Student: The target is a ferritin-like domain-containing protein: MNRSDQVTPLTAAPTDEMARLGEKLSTPAAVSRRRVLVAGGVATMRAALAACTSSKSSKKSSAAPSAGVSGASHSPSSSGGSGASGGGDLAVATLAAGLEVLAVGTYKAALDAAVAGKLGPVPPAVAEYVKTAMAQHQVHLDMLNKAIKGGGQPEVTTPNAALKATVDAAFGKVKDIAGAAGLALMLEEIAAQTYLKAIPTLTEKATIMLASQIFIIDQQHQAILRYALGMYPVPEVFVKTDKAVAS

The starting design is a 63-residue minibinder: SVEEMVEAVRERAREKGIDPDEFTDSELRIFVEILLAASDEDVEEFREFLDTLSADELREALR

Backbone model:
Amino acid sequence: MNRSDQVTPLTAAPTDEMARLGEKLSTPAAVSRRRVLVAGGVATMRAALAACTSSKSSKKSSAAPSAGVSGASHSPSSSGGSGASGGGDLAVATLAAGLEVLAVGTYKAALDAAVAGKLGPVPPAVAEYVKTAMAQHQVHLDMLNKAIKGGGQPEVTTPNAALKATVDAAFGKVKDIAGAAGLALMLEEIAAQTYLKAIPTLTEKATIMLASQIFIIDQQHQAILRYALGMYPVPEVFVKTDKAVAS
Amino acid sequence: SVEEMVEAVRERAREKGIDPDEFTDSELRIFVEILLAASDEDVEEFREFLDTLSADELREALR
């Protein structure tokens, strides 16, 4: 046991070393924190997981397998794929800003509900994440609005209209922190997939960089939320775009 | 299943005087998936939830 096992064997499959590392990183605290995050024990966690992944995930599984590396499929059947003339990048920034307003508002509603005691027990780590994610989405919104205003368009201050009513209806069904986390995960998926679908249509390097940076952060939010819900945090080898919002 | 729930949305829209063909399958699926993200429900519970929405609420949510 004194010898470090940091050496990865030059084998075709380093899975044994990864398994040992996984055991060392799977502490009782990590398990307890995950159970605390769902706040309702196993039954609530499983309910939230079912809600987050929707029926069987057969749609995701069918679309996700190697035959369904559907990242390329956003092109010809995606009607709004090529940018709008004269302001394609601005149209994307406007769409994305509406999703950021929605995200800020939804995280704020979750935080307010937690403070009001409406979500049951909320661990400090979950409250910290919610505050952090809300602040990060606000900065994303501010940067998008800087670009929108710089392009001669009015700032976006209202949430994406196509999703707002549905998200409000879904939030009305939230009964605990696990339900709130499930809804947040779905919104992060929609937003990230919208960014990913739009990135190949962008023409300005600054817009490409900003969209790509936000996309990465939204993926990190999803991994945290999945982990908190007892799900595998990185389920896909390629991010899909089938949840992207059309412009 | 998501397919059963999408059909439940179409049925409810017809009952409310909303032409369900105004919406794509993708739009209906996203609506269903967002609602399932917030809570675990079976098809019967989902239909009960749809019954709580007014026609205006349902039309707005399906945009």

Where do they meet?

Tutor: Mainly on a helical target surface, where Thr166, Val167, Ala170, Leu183 and Met186 form a largely nonpolar patch, with Lys173 and Lys243 nearby. The binder's second helix supplies most contacts, helped by its third and fourth. All structures and outcomes here are computed predictions, untested by experiment.

Student: In the binder's second helix, Phe31 rests against target Thr166. What does phenylalanine 31 to isoleucine do?

Tutor: The mutant ranks far lower than its parent, the best design so far. No reliable pose emerges, but the broad ring may provide packing that isoleucine cannot.

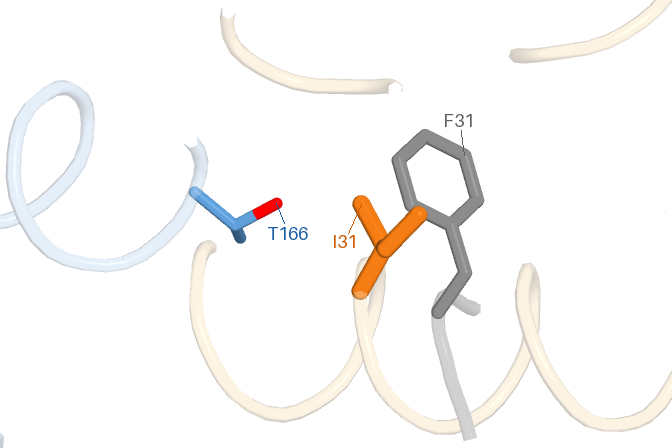
Phenylalanine 31 to isoleucine beside Thr166, with the old side chain gray, the new one orange and target residues blue. In every panel, a dashed line is a polar contact in that particular model; only those that persist from model to model count as bonds in the text.

Student: What about isoleucine 34 to methionine, leucine 35 to isoleucine and alanine 61 to histidine together? On the target, Ile34 touches Thr166, Val167, Met186 and Ile190, while Leu35 touches Ala169, Ala170 and Lys173. The backbone of fourth-helix Ala61 hydrogen-bonds to Thr166.

Tutor: Predicted binding is improved, and this becomes the parent. The pose shifts: Met34 trades target Ile190 for Leu183, Ile35 keeps the same partners, and His61 adds target Ala165 and Ala169. Binder Ile30 leaves target Lys243. The fit may be closer, but no single swap can take the credit.

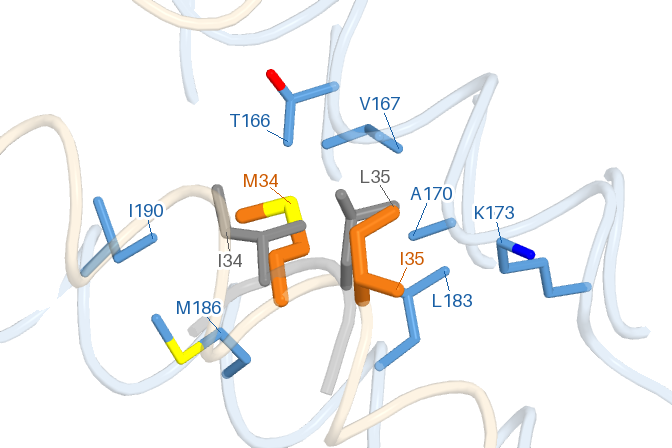
Isoleucine 34 to methionine and leucine 35 to isoleucine, near target Thr166, Lys173, Leu183 and Met186.

Student: Phe49, in the third helix, lies against target Lys173. And phenylalanine 49 to proline?

Tutor: That is expected to be a much weaker binder, with no dependable placement. Proline removes the ring and probably disrupts the helix.

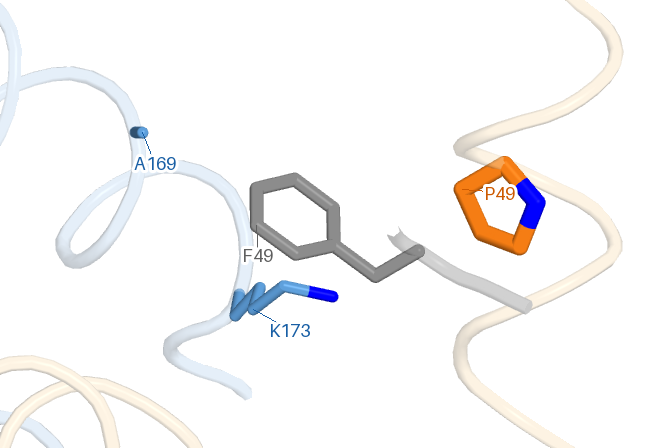
Phenylalanine 49 to proline, overlaid on the parent's pose near target Ala169 and Lys173.

Student: The binder's loop residue Glu41 touches target Lys173 and forms a salt bridge with it. How does glutamate 41 to leucine fare?

Tutor: It is predicted to bind more tightly and is carried forward. Leu41 still touches the lysine, and binder His61 gains a hydrogen bond to target Thr166's backbone. Covering lysine's hydrocarbon stem may be worth more here than pairing with its charge.

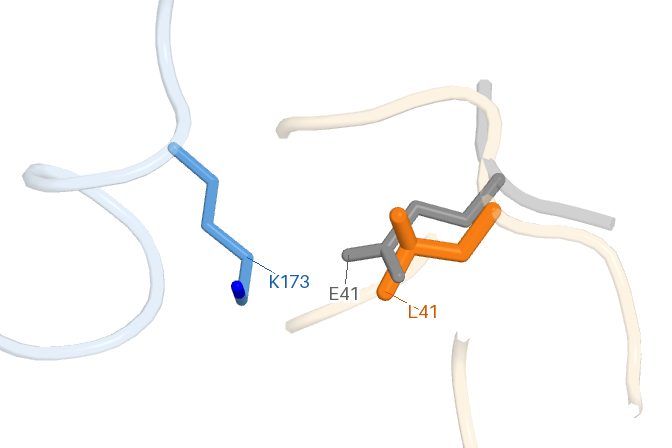
Glutamate 41 to leucine beside target Lys173.

Student: Suppose we combine isoleucine 35 to alanine, alanine 37 to aspartate and histidine 61 to leucine. Their target partners are Ala169, Ala170 and Lys173 for Ile35, Gly182 for Ala37, and Ala165 and Thr166 for His61.

Tutor: Predicted binding is greatly reduced, and the pose is uncertain. Lost packing, added charge and lost hydrogen bonds could each contribute.

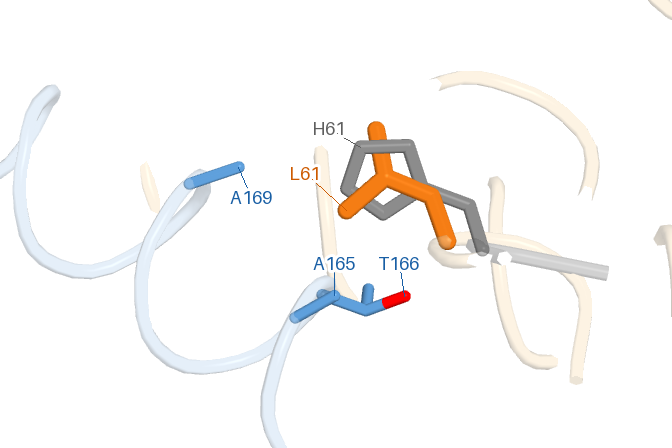
Histidine 61 to leucine, overlaid near target Ala165, Thr166 and Ala169.

Student: And alanine 37 to aspartate alone, where the second helix meets target Gly182?

Tutor: It ranks far lower. Asp37 keeps that contact, adding a salt bridge to target Arg33 and a backbone hydrogen bond to target Arg34. But it sits near the target's negative Glu189, and binder Arg63 loses its hydrogen bond to target Ala161. Repulsion or crowding may outweigh the gains.

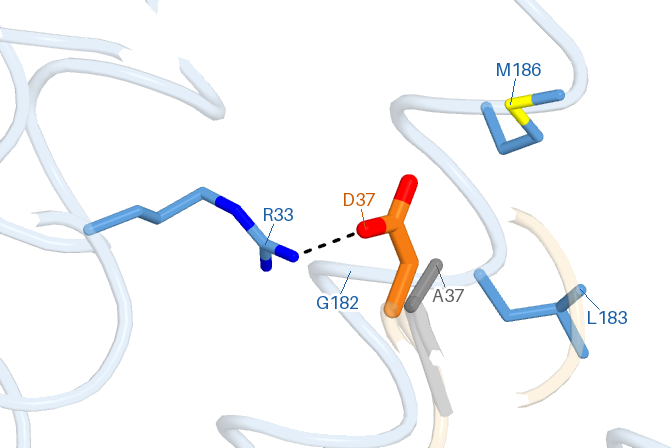
Alanine 37 to aspartate among target Arg33, Gly182, Leu183 and Met186.

Student: His61 touches target Ala165 and hydrogen-bonds with Thr166. What comes of histidine 61 to phenylalanine?

Tutor: The mutant is predicted to bind more weakly. Phe61 touches target Ala165 and Ala169 and keeps its backbone bond, but its ring cannot replace histidine's hydrogen bonds, which probably matters. Binder Arg63 also loses its bond to target Ala161.

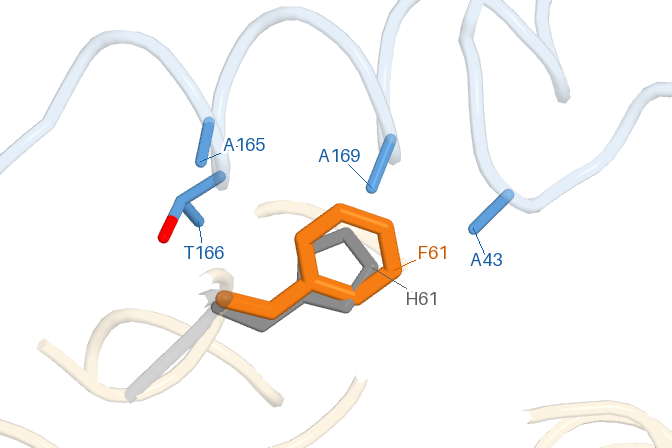
Histidine 61 to phenylalanine near target Ala165, Thr166 and Ala169, with the parent overlaid.

Student: Take isoleucine 30 to threonine, isoleucine 35 to threonine and arginine 63 to alanine. In this parent, Ile30 meets target Met186 and Lys243, Ile35 covers target Ala169, Ala170 and Lys173, and terminal Arg63 bonds to target Ala161's backbone.

Tutor: Together they give what is expected to be a far weaker binder, without a settled pose. Smaller, polar threonines may suit the nonpolar surface poorly, though the swaps' effects cannot be separated.

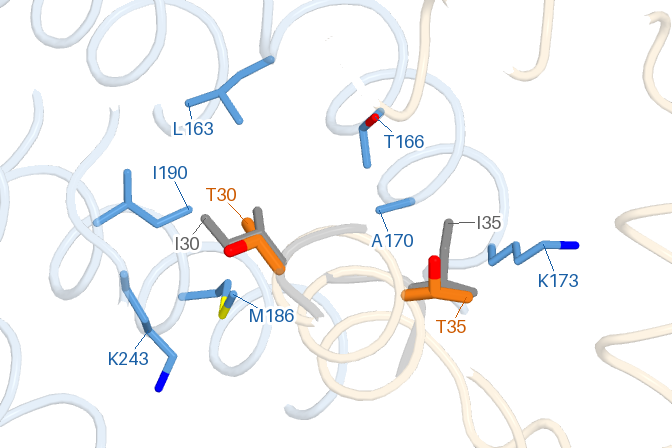
Isoleucines 30 and 35 to threonine, overlaid near target Ala170, Lys173, Met186 and Lys243.

Student: Second-helix Ala38 faces target Ala170. What happens with alanine 38 to isoleucine?

Tutor: Predicted binding is sharply reduced, and no convincing complex forms. The helices probably approach too closely there for a branched side chain.

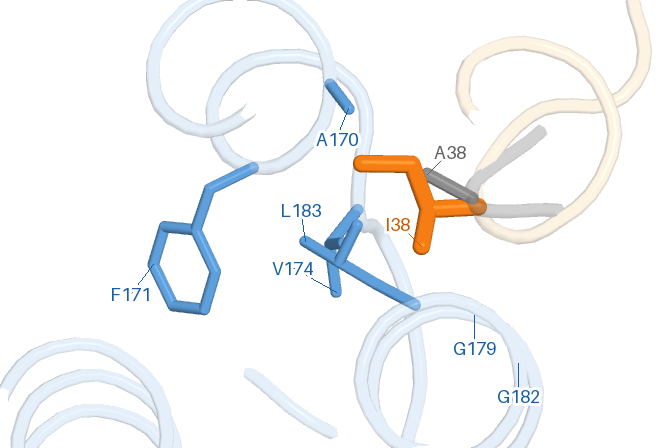
Alanine 38 to isoleucine, overlaid near target Ala170, Val174, Gly179 and Leu183.

Student: How about alanine 37 to aspartate, phenylalanine 49 to tyrosine and histidine 61 to valine? The old residues touch target Gly182, Lys173, and Ala165 with Thr166, respectively.

Tutor: This mutant ranks far lower and cannot be placed reliably. Asp37 is damaging alone and might explain that, so we learn little about tyrosine or valine.

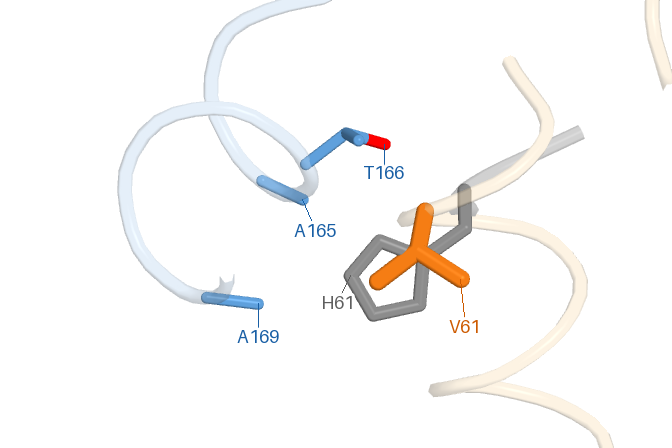
Histidine 61 to valine, overlaid near target Ala165, Thr166 and Ala169.

Student: What does alanine 37 to histidine do opposite target Gly182?

Tutor: It is predicted to bind much more weakly. His37 still touches Gly182, while binder Arg63 loses its bond to target Ala161. Taken with aspartate, this suggests limited room, whatever the charge.

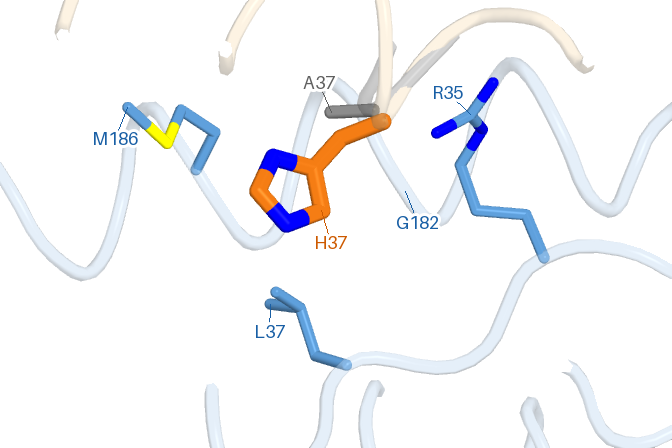
Alanine 37 to histidine near target Gly182 and Met186, with the parent overlaid.

Student: Met34 nestles among target Thr166, Val167, Leu183 and Met186. And methionine 34 to phenylalanine?

Tutor: Predicted binding is greatly reduced. The ring additionally reaches target Ala170 and Ile190, but binder Leu41 leaves target Lys173, and His61 trades its side-chain bonds with target Thr166 for one to Ala165's backbone. The rigid ring may unseat the surrounding interface.

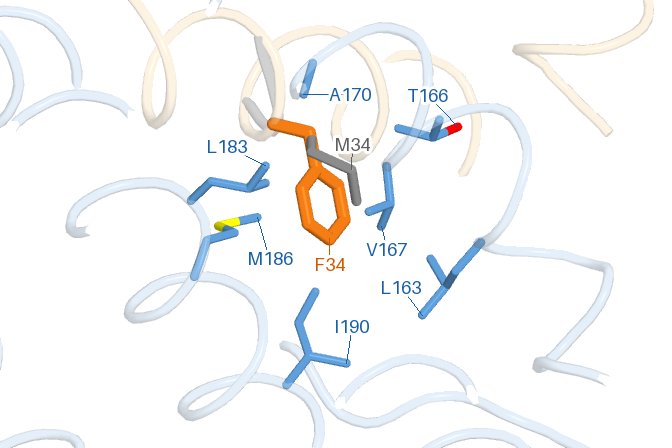
Methionine 34 to phenylalanine among target Val167, Leu183, Met186 and Ile190, with the parent overlaid.

Student: What of isoleucine 35 to tyrosine, where Ile35 covers target Ala169, Ala170 and Lys173?

Tutor: It ranks far lower, with no trustworthy pose. Tyrosine is probably too bulky to lie against those alanines.

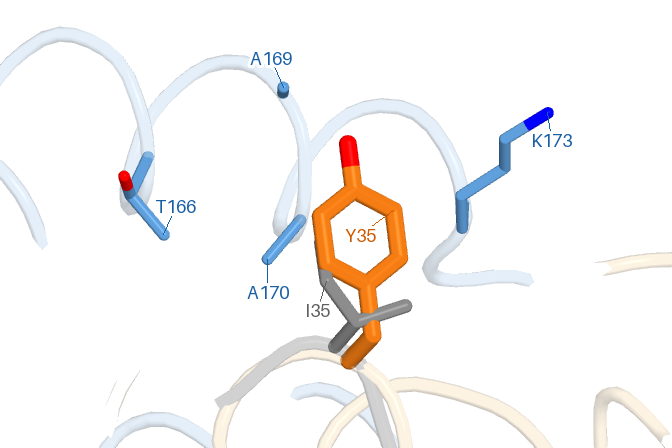
Isoleucine 35 to tyrosine near target Thr166, Ala169, Ala170 and Lys173.

Student: Met5, in the binder's first helix, has no lasting target contact. What does methionine 5 to phenylalanine give?

Tutor: That is expected to be a stronger binder, and it becomes the parent. Phe5 has no lasting target contact either, so the contacts do not explain the gain. It might steady the binder's own fold.

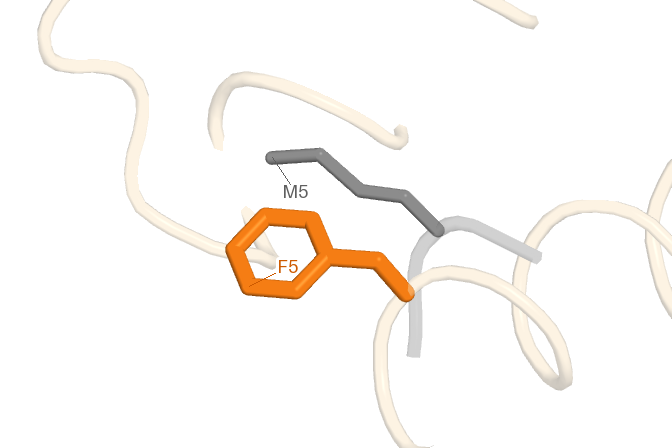
Methionine 5 to phenylalanine, with no target residue close enough to draw.

Student: Second-helix Ser26 hydrogen-bonds to the backbone of target Asp242. And serine 26 to histidine?

Tutor: Predicted binding is reduced. His26 keeps that bond, adds one to target Ala244's backbone and touches Lys243. However, binder Ala37 and Leu41 lose target Gly182 and Lys173, suggesting that gains at one end of the helix loosen the other.

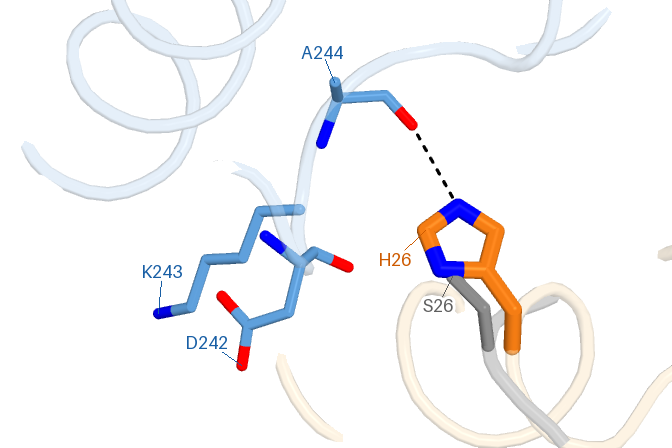
Serine 26 to histidine beside target Asp242, Lys243 and Ala244.

Student: How does phenylalanine 49 to histidine fare, replacing the ring against target Lys173?

Tutor: It is predicted to bind far more weakly. His49 touches the lysine and hydrogen-bonds to it, but binder Leu41 loses its contact there, and His61 loses its side-chain bonds to target Thr166. This spot seems to prefer a nonpolar ring.

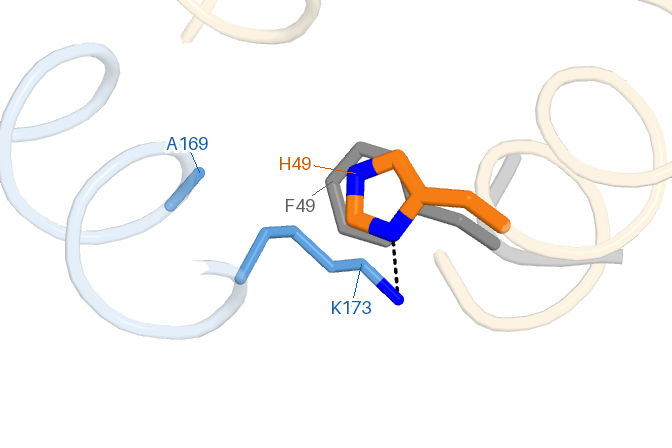
Phenylalanine 49 to histidine near target Ala169 and Lys173.

Student: Which design is best overall?

Tutor: The one carrying Phe5, Met34, Ile35, Leu41 and His61, which ranks far higher than the start and has a confidently predicted interface: SVEEFVEAVRERAREKGIDPDEFTDSELRIFVEMILAASDLDVEEFREFLDTLSADELREHLR

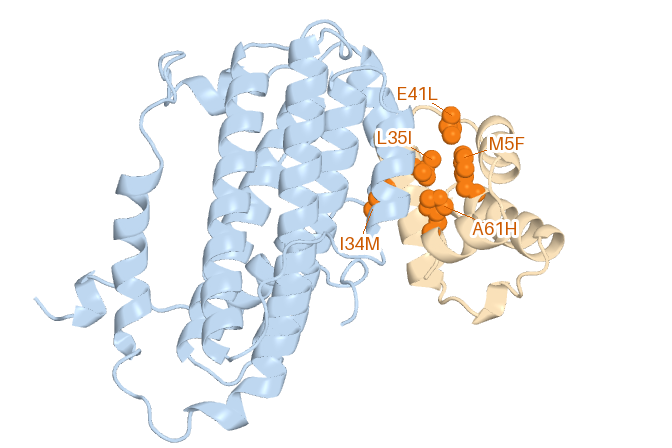
The final complex, with the target pale blue, the binder pale orange and side chains that differ from the start as orange spheres.

Student: So what does this target want from a binder?

Tutor: The predictions favor a nonpolar face on the second helix, with aromatic Phe31, flexible Met34 and compact Ile35 covering the target's patch, and small Ala37 and Ala38 where the helices come close. They favor nonpolar Leu41 and Phe49 around target Lys173, and a hydrogen-bonding His61 at target Thr166. At the edges, binder Ser26, Glu33 and Arg63 keep polar links to target Asp242, Lys243 and Ala161, while Phe5 appears to help indirectly.

They disfavor extra bulk at binder positions 26, 37 and 38, aromatic rings at 34 and 35, and giving up phenylalanine at 31 or 49. Avoid adding local contacts at the cost of those around target Thr166 and Lys173.